Interviewer: The site centers on a strand glutamate, with an arginine nearby. The target is a RelE/StbE family mRNA interferase toxin from a Verrucomicrobiota type II toxin-antitoxin system.

Its sequence: MSQATEIYSREFDSVFLKLPPRIRELVEAKIRDLGSHLADFPHRRLKGRSEYRLRAGDYRIIYEFDRARNILYLIAIGHRREVYR

The starting minibinder: SEKVERARALAKELREVSAKIAESGEADAEASILFLSLARNIERLLSGDKKRAIEQMKKQLAALKAISSYPKEYQEEAIKKAEKLIEEWEAQ

Here is the predicted structure of the unmutated complex.
């Protein structure tokens, strides 16, 4: 009912581990906030895709979610200057 | 400390379990990412966010048990180690 269950893809995890500590902290805070009110969050969908994006400074977190099961799927994370992936 | 070292060792083991499941096919894909997510949360635990890490691990373990009616021995062992780790860290 409160915090969503966080499920991390292998792709997300591998990039996350390489992020500078300050960026990792920011990403953690963003995921915590997103997961704390998943149903009411102003989700921003990627054009022509099923995934959503969330900004964390110069990075984008790519995610999906299941509202009924209160699950947050962390799909990918990359620098916002990357036009692909 | 020994507690920290056991947690690090378990996080490594969970990542290896996740990889092993991924090699077995798509039918086990959700279990694979749940074991990976457990490892991620042990790393969160070690970084000092104990309450949130334990909360997430309990949810992830519940999800694992819900999808795995007959887990392989190595998966069951990893689950039991994660449960014991939670008990150990909550007792502090």
């Amino acid at each position: 009912m409160s915090q969503a269950t966080e499920i991390y893809s292998r792709e997300f995890d591998s990039v996350f581990l390489k992020l500078p500590p300050r960026i990792r902290e920011l990403v953690e805070a963003k995921i915590r906030d997103l997961g704390s009110h998943l149903a009411d969050f102003p989700h921003r969908r990627l054009k022509g895709r099923s995934e959503y994006r969330l900004r964390a400074g110069d990075y984008r977190i790519i995610y999906e979610f299941d509202r009924a099961r209160n699950i947050l799927y962390l799909i990918a994370i990359g620098h916002r200057r990357e036009v692909y992936r | 400390s020994e507690k920290v070292e056991r947690a690090r060792a378990l996080a490594k083991e969970l990542r290896e379990v996740s990889a092993k499941i991924a090699e077995s096919g798509e039918a086990d894909a959700e279990a694979s990412i749940l074991f990976l997510s457990l490892a991620r949360n042990i790393e969160r635990l070690l970084s000092g966010d104990k309450k949130r890490a334990i909360e997430q691990m309990k949810k992830q373990l519940a999800a694992l048990k819900a999808i795995s009616s007959y887990p392989k021995e190595y998966q069951e062992e990893a689950i039991k180690k994660a449960e014991k780790l939670i008990e150990e860290w909550e007792a502090q």

How do they meet?

Designer: Mostly through binder helices 2 and 3, which lie against the target strand carrying that glutamate, Glu6. All structures and outcomes here are computed, and none is measured.

Interviewer: Take Q56F. In helix 3, Gln56 rests on the target's Glu6 and hydrogen bonds to the backbone of Ala4 and Glu6.

Designer: Predicted binding is weaker, with no reliable pose. Phenylalanine cannot make those hydrogen bonds, which probably matters.

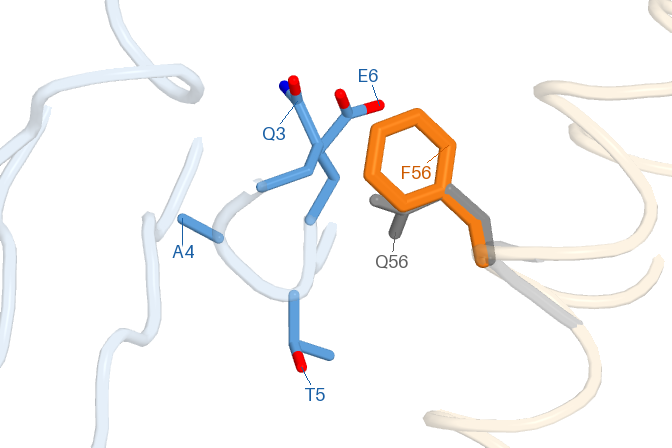
Q56F by target Ala4 and Glu6, with old side chains gray, new ones orange and target residues blue. Each close-up shows one of several predicted models, with close polar atoms joined by dashes; some don't hold up in repeat predictions, and the text doesn't count them.

Interviewer: And Q60S? Gln60, a turn further along, also bonds to the target's Glu6 backbone.

Designer: Predicted binding is essentially unchanged. Serine makes no lasting contact, but binder Lys59 gains a bond to the target's Gln3 backbone, perhaps compensating.

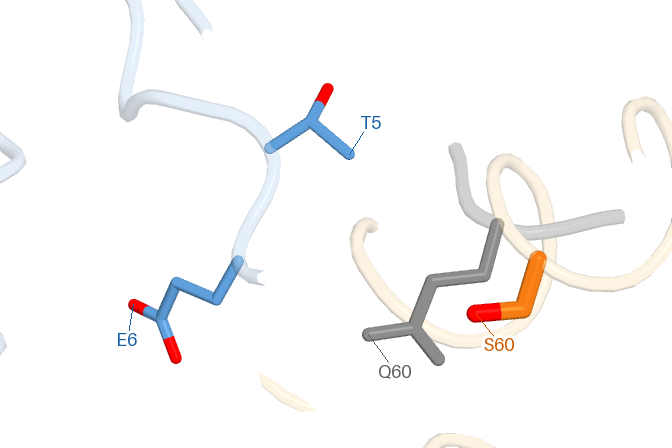
Q60S by target Thr5 and Glu6.

Interviewer: What about Q56T, at the glutamine bonded to target Ala4 and Glu6?

Designer: It is computed to be unfavorable, and the pose is uncertain. Threonine is polar but likely too short to reach that backbone.

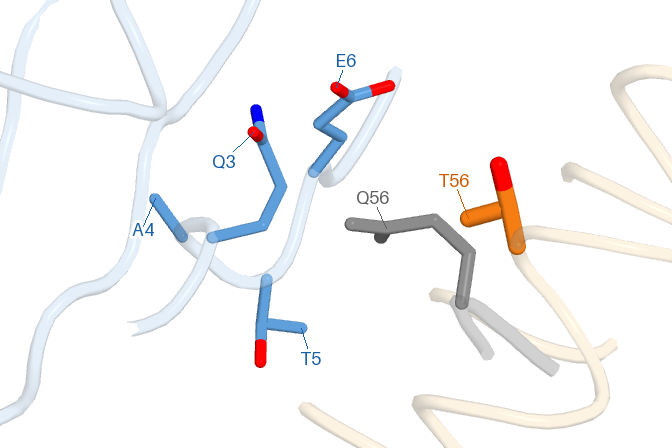
Q56T by target Ala4 and Glu6.

Interviewer: Next is R44V/R52M/K59A. Arg44, in helix 2, pairs with target Glu6 and Glu28 and bonds to Tyr8. In helix 3, Arg52 pairs with Glu6 beside Arg32, and Lys59 touches Thr5.

Designer: Predicted binding is weaker, and no convincing pose emerges. Losing both salt bridges to Glu6 may explain it, though no mutation is isolated.

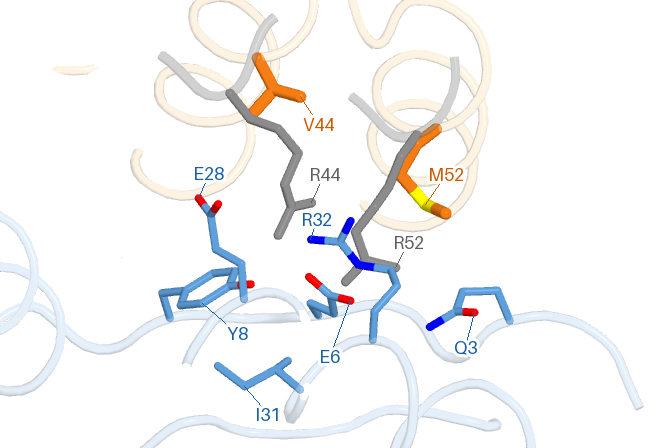
R52M and R44V by target Glu6, Glu28 and Arg32.

Interviewer: In L36Q/S37E, helix 2 changes. Leu36 lies against target Arg10 and Asp13, and Ser37 bonds to the Tyr8 backbone.

Designer: The pair is computed to be unfavorable, without a dependable pose. Glutamine is less hydrophobic, and glutamate may crowd the strand.

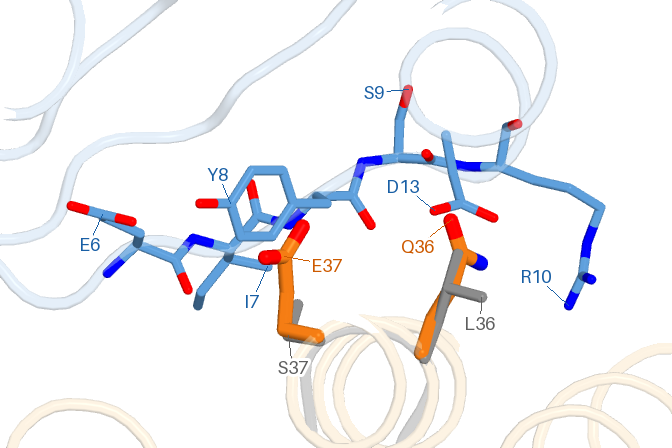
L36Q and S37E by target Tyr8, Arg10 and Asp13.

Interviewer: How does R52Y fare? That arginine pairs with target Glu6 but presses against the positive Arg32.

Designer: Predicted binding is much stronger, making this the best design so far. Tyrosine hydrogen bonds to the target's Gln3 and Glu6 and packs against both, as well as Arg32. A neutral ring plausibly fills the space without the charge repulsion.

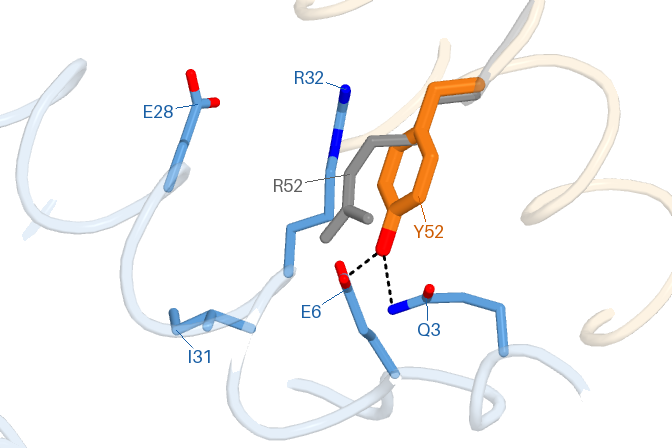
R52Y by target Gln3, Glu6 and Arg32.

Interviewer: Building on that, A19E/A63L? Ala19, in helix 1, grazes target Arg10, and Ala63, in helix 3, has no regular partner.

Designer: This is computed to be favorable, and both are carried forward. Glu19 still only grazes Arg10, while Leu63 reaches the target's Thr5 and Ile71. That hydrophobic packing is the likelier cause, though the mutations arrive together.

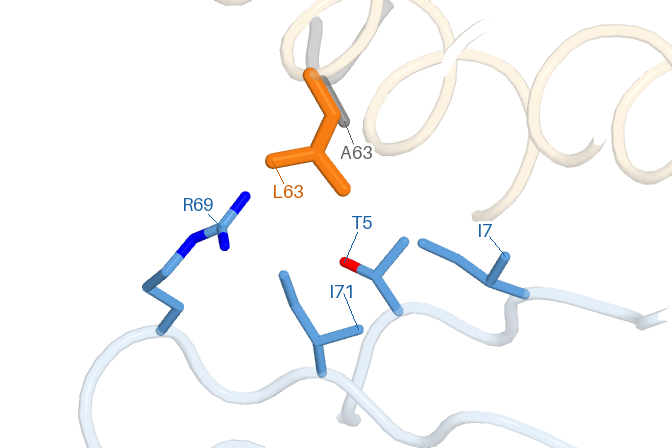
A63L by target Thr5 and Ile71.

Interviewer: Consider R15K/D49Q/Q60M. Arg15, in helix 1, pairs with target Asp13, the loop residue Asp49 pairs with Arg32, and Gln60 bonds to the Glu6 backbone.

Designer: Predicted binding is far weaker. Lys15 loses Asp13, Gln49 keeps a hydrogen bond to Arg32, and Met60 hardly meets the strand. Since serine is tolerated at 60, I suspect the lost salt bridges.

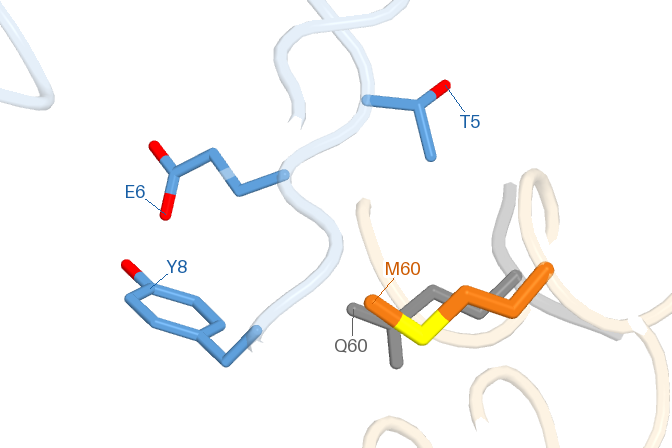
Q60M by target Thr5, Glu6 and Tyr8.

Interviewer: And R15W/D49P, at those same partners of target Asp13 and Arg32?

Designer: It is computed to be strongly unfavorable. Tryptophan only brushes the target's Arg10 and Asp13, and proline makes no stable contact. The same salt bridges vanish, supporting that suspicion, though proline could also distort the loop.

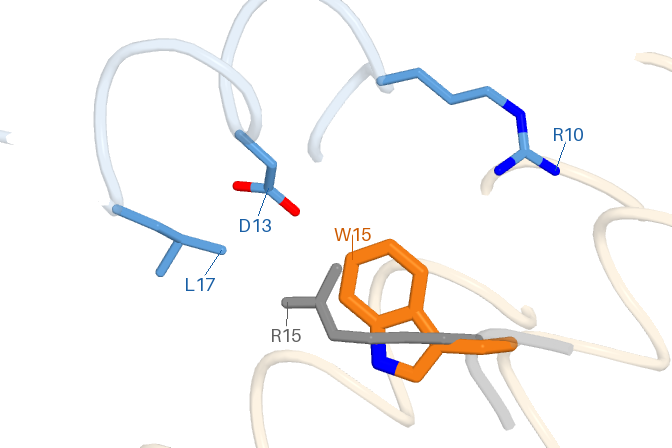
R15W by target Arg10, Asp13 and Leu17.

Interviewer: What of R40Q/L63I? Arg40, in helix 2, lies on target Tyr8 and Phe16 and pairs with Glu28. Leu63 covers Thr5 and Ile71.

Designer: Predicted binding stays about level, so neither is kept. Both preserve their packing, and Gln40 trades the salt bridge for a hydrogen bond to target Asp13. Charge seems optional there.

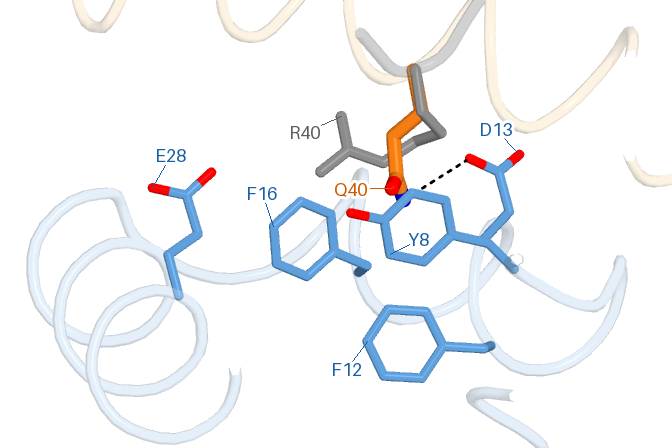
R40Q by target Tyr8, Asp13, Phe16 and Glu28.

Interviewer: Then S32A/N41A/Q60G. In helix 2, Ser32 bonds to target Arg10 and Asn41 has no steady partner. Gln60 holds the Glu6 backbone.

Designer: Predicted binding is much weaker, and the binder sits differently. Ala32 skims target Leu17, while the others make no persistent contact. Glycine may loosen helix 3, but the changed pose obscures the cause.

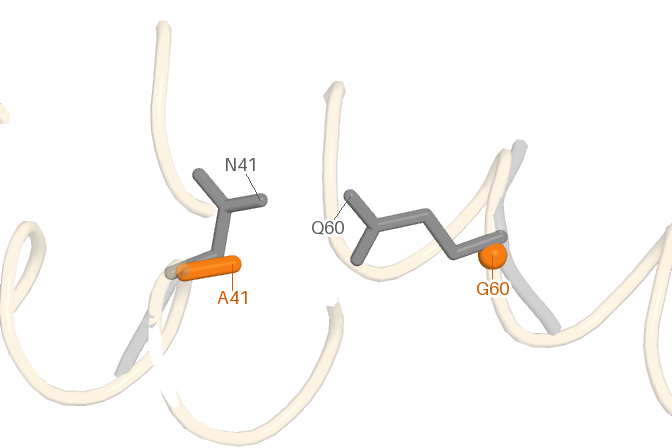
Q60G and N41A, with the old binder overlaid on the new pose and no target residue near enough to draw.

Interviewer: How about E30P/Y52P? Glu30, in helix 2, pairs with target Arg69 and bonds to Tyr73. Tyr52 contacts Gln3, Glu6 and Arg32.

Designer: That is computed to be highly unfavorable. Nearly all those contacts disappear, and prolines probably disturb both helices too.

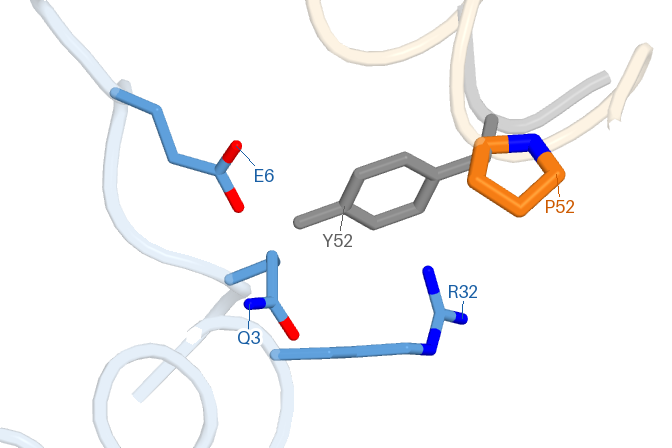
Y52P by target Gln3, Glu6 and Arg32.

Interviewer: Now E19Q/Q56H/L63D. Glu19 grazes target Arg10, Gln56 bonds to the strand backbone, and Leu63 covers Thr5 and Ile71.

Designer: Predicted binding is far weaker, with no trustworthy pose. Histidine may miss the backbone bonds, and aspartate puts charge against a hydrophobic patch. Either could be responsible.

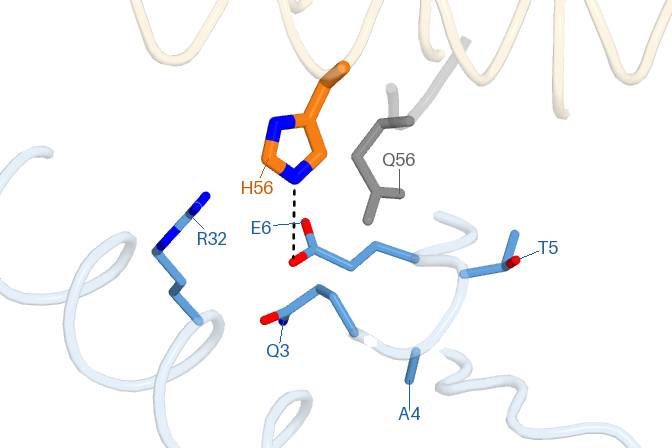
Q56H by target Ala4 and Glu6.

Interviewer: And E43H? Glu43, in helix 2, sits near the similarly negative Asp13 of the target.

Designer: It is computed to be unfavorable, despite removing that repulsion. Histidine finds no steady partner, and binder Ser18 loses a backbone bond to target Arg10. The contacts don't really explain this.

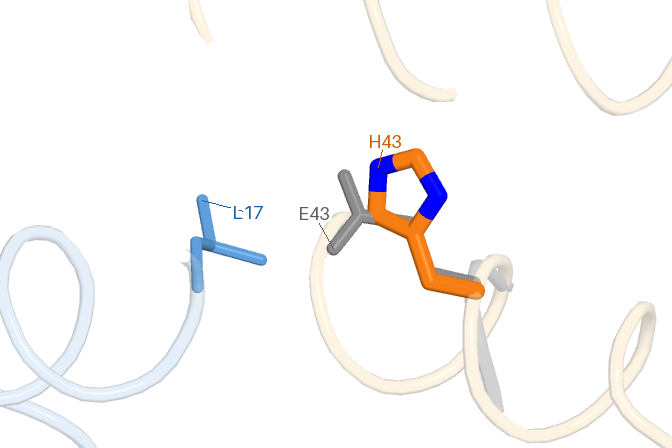
E43H by target Leu17.

Interviewer: Take A22P/R44S/Y52R. Ala22, in helix 1, brushes target Arg10. Arg44 holds Glu6, Glu28 and Tyr8, and Tyr52 contacts Gln3, Glu6 and Arg32.

Designer: This candidate's predicted binding is weaker. Pro22 loses contact, Ser44 scarcely reaches Glu28, and Arg52 regains its Glu6 salt bridge along with the repulsion from Arg32. Undoing the tyrosine probably contributes.

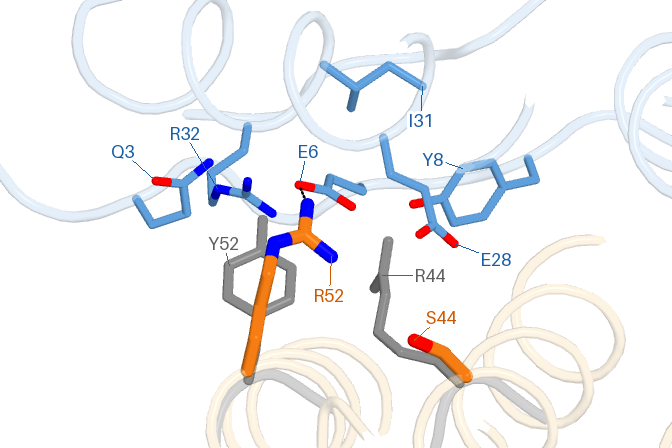
Y52R and R44S by target Glu6, Glu28 and Arg32.

Interviewer: What happens with E30L/R40I/R44N? Glu30 pairs with target Arg69, both arginines engage Tyr8 and Glu28, and Arg44 also holds Glu6.

Designer: It is computed to be very unfavorable. Ile40 packs against target Tyr8 and Asp13, but Leu30 and Asn44 make only glancing contact. Leaving Glu28 without either arginine may be especially costly.

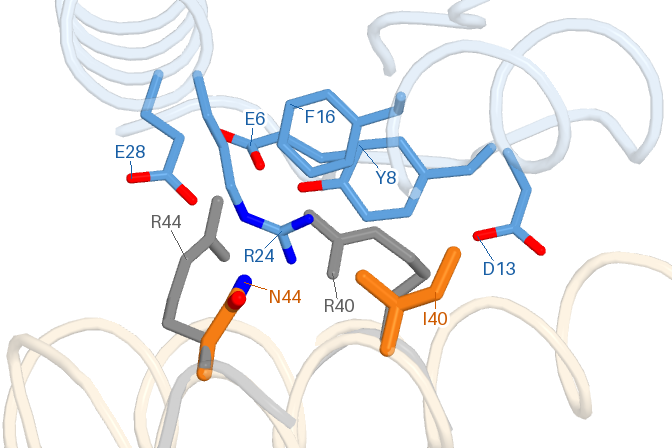
R40I and R44N by target Glu6, Tyr8 and Glu28.

Interviewer: And S24L/I33G/I67Q? Ile33, in helix 2, rests on target Ile7. Ser24 in helix 1 and Ile67 in a loop have no regular partners.

Designer: Predicted binding is stronger, so all three join the best design so far. Leu24 and Gln67 remain unengaged, and Gly33 hardly touches the strand. Binder Leu36 gains target Tyr8 and Ser9, while binder Ser18 and Ser32 lose their bonds to Arg10. Less bulk might let helix 2 settle closer, but no mutation can be credited alone.

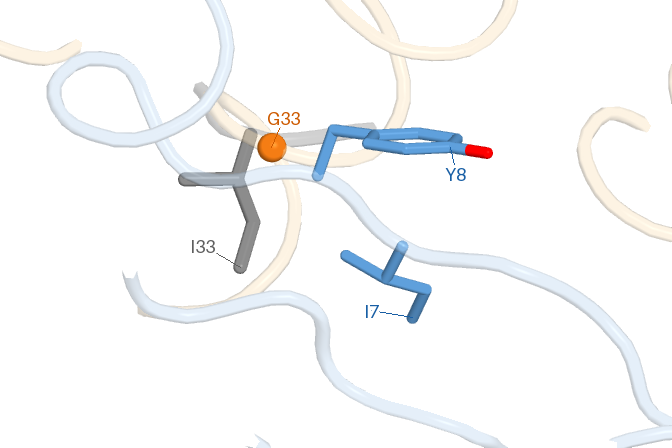
I33G by target Ile7 and Tyr8.

Interviewer: From there, E30L/L36I/Y52F? Glu30 contacts target Ile7, Arg69 and Tyr73, Leu36 spans Tyr8 through Arg10 plus Asp13, and Tyr52 bonds to Gln3 and Glu6.

Designer: Predicted binding barely moves, and none is kept. Leu30 retains only Ile7, Ile36 loses Ser9, and Phe52 packs against Gln3 and Arg32 without hydrogen bonds. The ring may matter more than its hydroxyl, although new helix 1 contacts could mask losses.

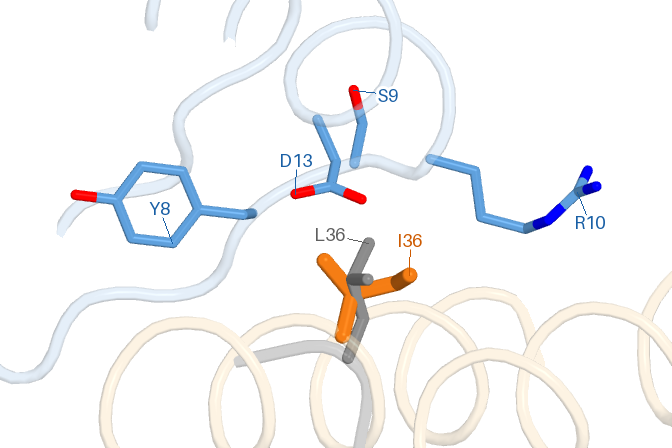
L36I by target Tyr8, Ser9, Arg10 and Asp13.

Interviewer: What about S37A/Y52E/Q56S? Ser37 and Gln56 bond to the target's strand backbone, and Tyr52 lies against Gln3, Glu6 and Arg32.

Designer: Predicted binding is much weaker. Ala37 packs against target Tyr8 and Glu52 pairs with Arg32, but Ser56 loses contact and binder Arg44 releases Glu6 and Tyr8. One new salt bridge apparently cannot replace that network.

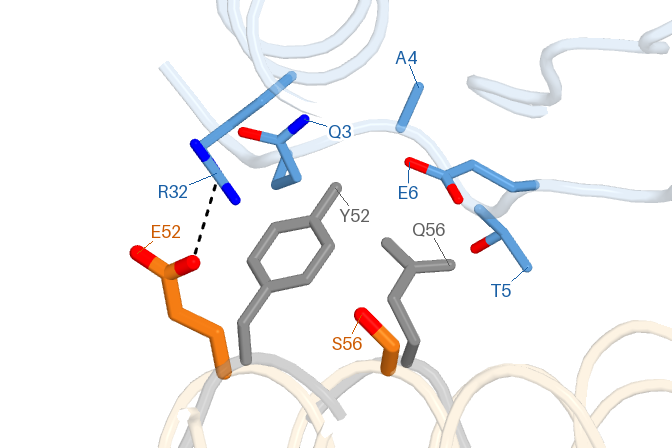
Y52E and Q56S by target Ala4, Glu6 and Arg32.

Interviewer: Which design comes out best overall?

Designer: The one carrying A19E/S24L/I33G/R52Y/A63L/I67Q. Its predicted binding is far stronger than the starting design's, with a confidently modelled interface.

Its sequence: SEKVERARALAKELREVSEKIAELGEADAEASGLFLSLARNIERLLSGDKKYAIEQMKKQLALLKAQSSYPKEYQEEAIKKAEKLIEEWEAQ

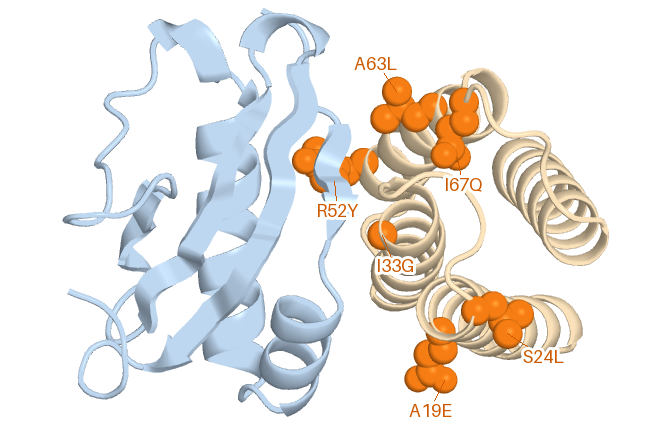
The final complex, with the target pale blue, the binder pale orange and side chains that differ from the start as orange spheres.

Interviewer: So what does this target want?

Designer: The predictions favor surrounding its Glu6 with binder Gln56 for backbone hydrogen bonds, Arg44 for salt bridges to Glu6 and Glu28, and a neutral aromatic at 52 against Arg32. Support for Gln56 and Tyr52 comes from single mutations, while the rest comes from combinations.

They also favor branched hydrophobic side chains at binder positions 36 and 63, a small hydrogen bonder at 37, a long polar residue at 40, and Arg15 and Asp49 opposite the target's Asp13 and Arg32. Position 60 tolerates serine, and 33 can be small. They disfavor replacing Gln56, shortening Arg44, putting histidine at 43, a charge at 52 or 63, and prolines in the helices.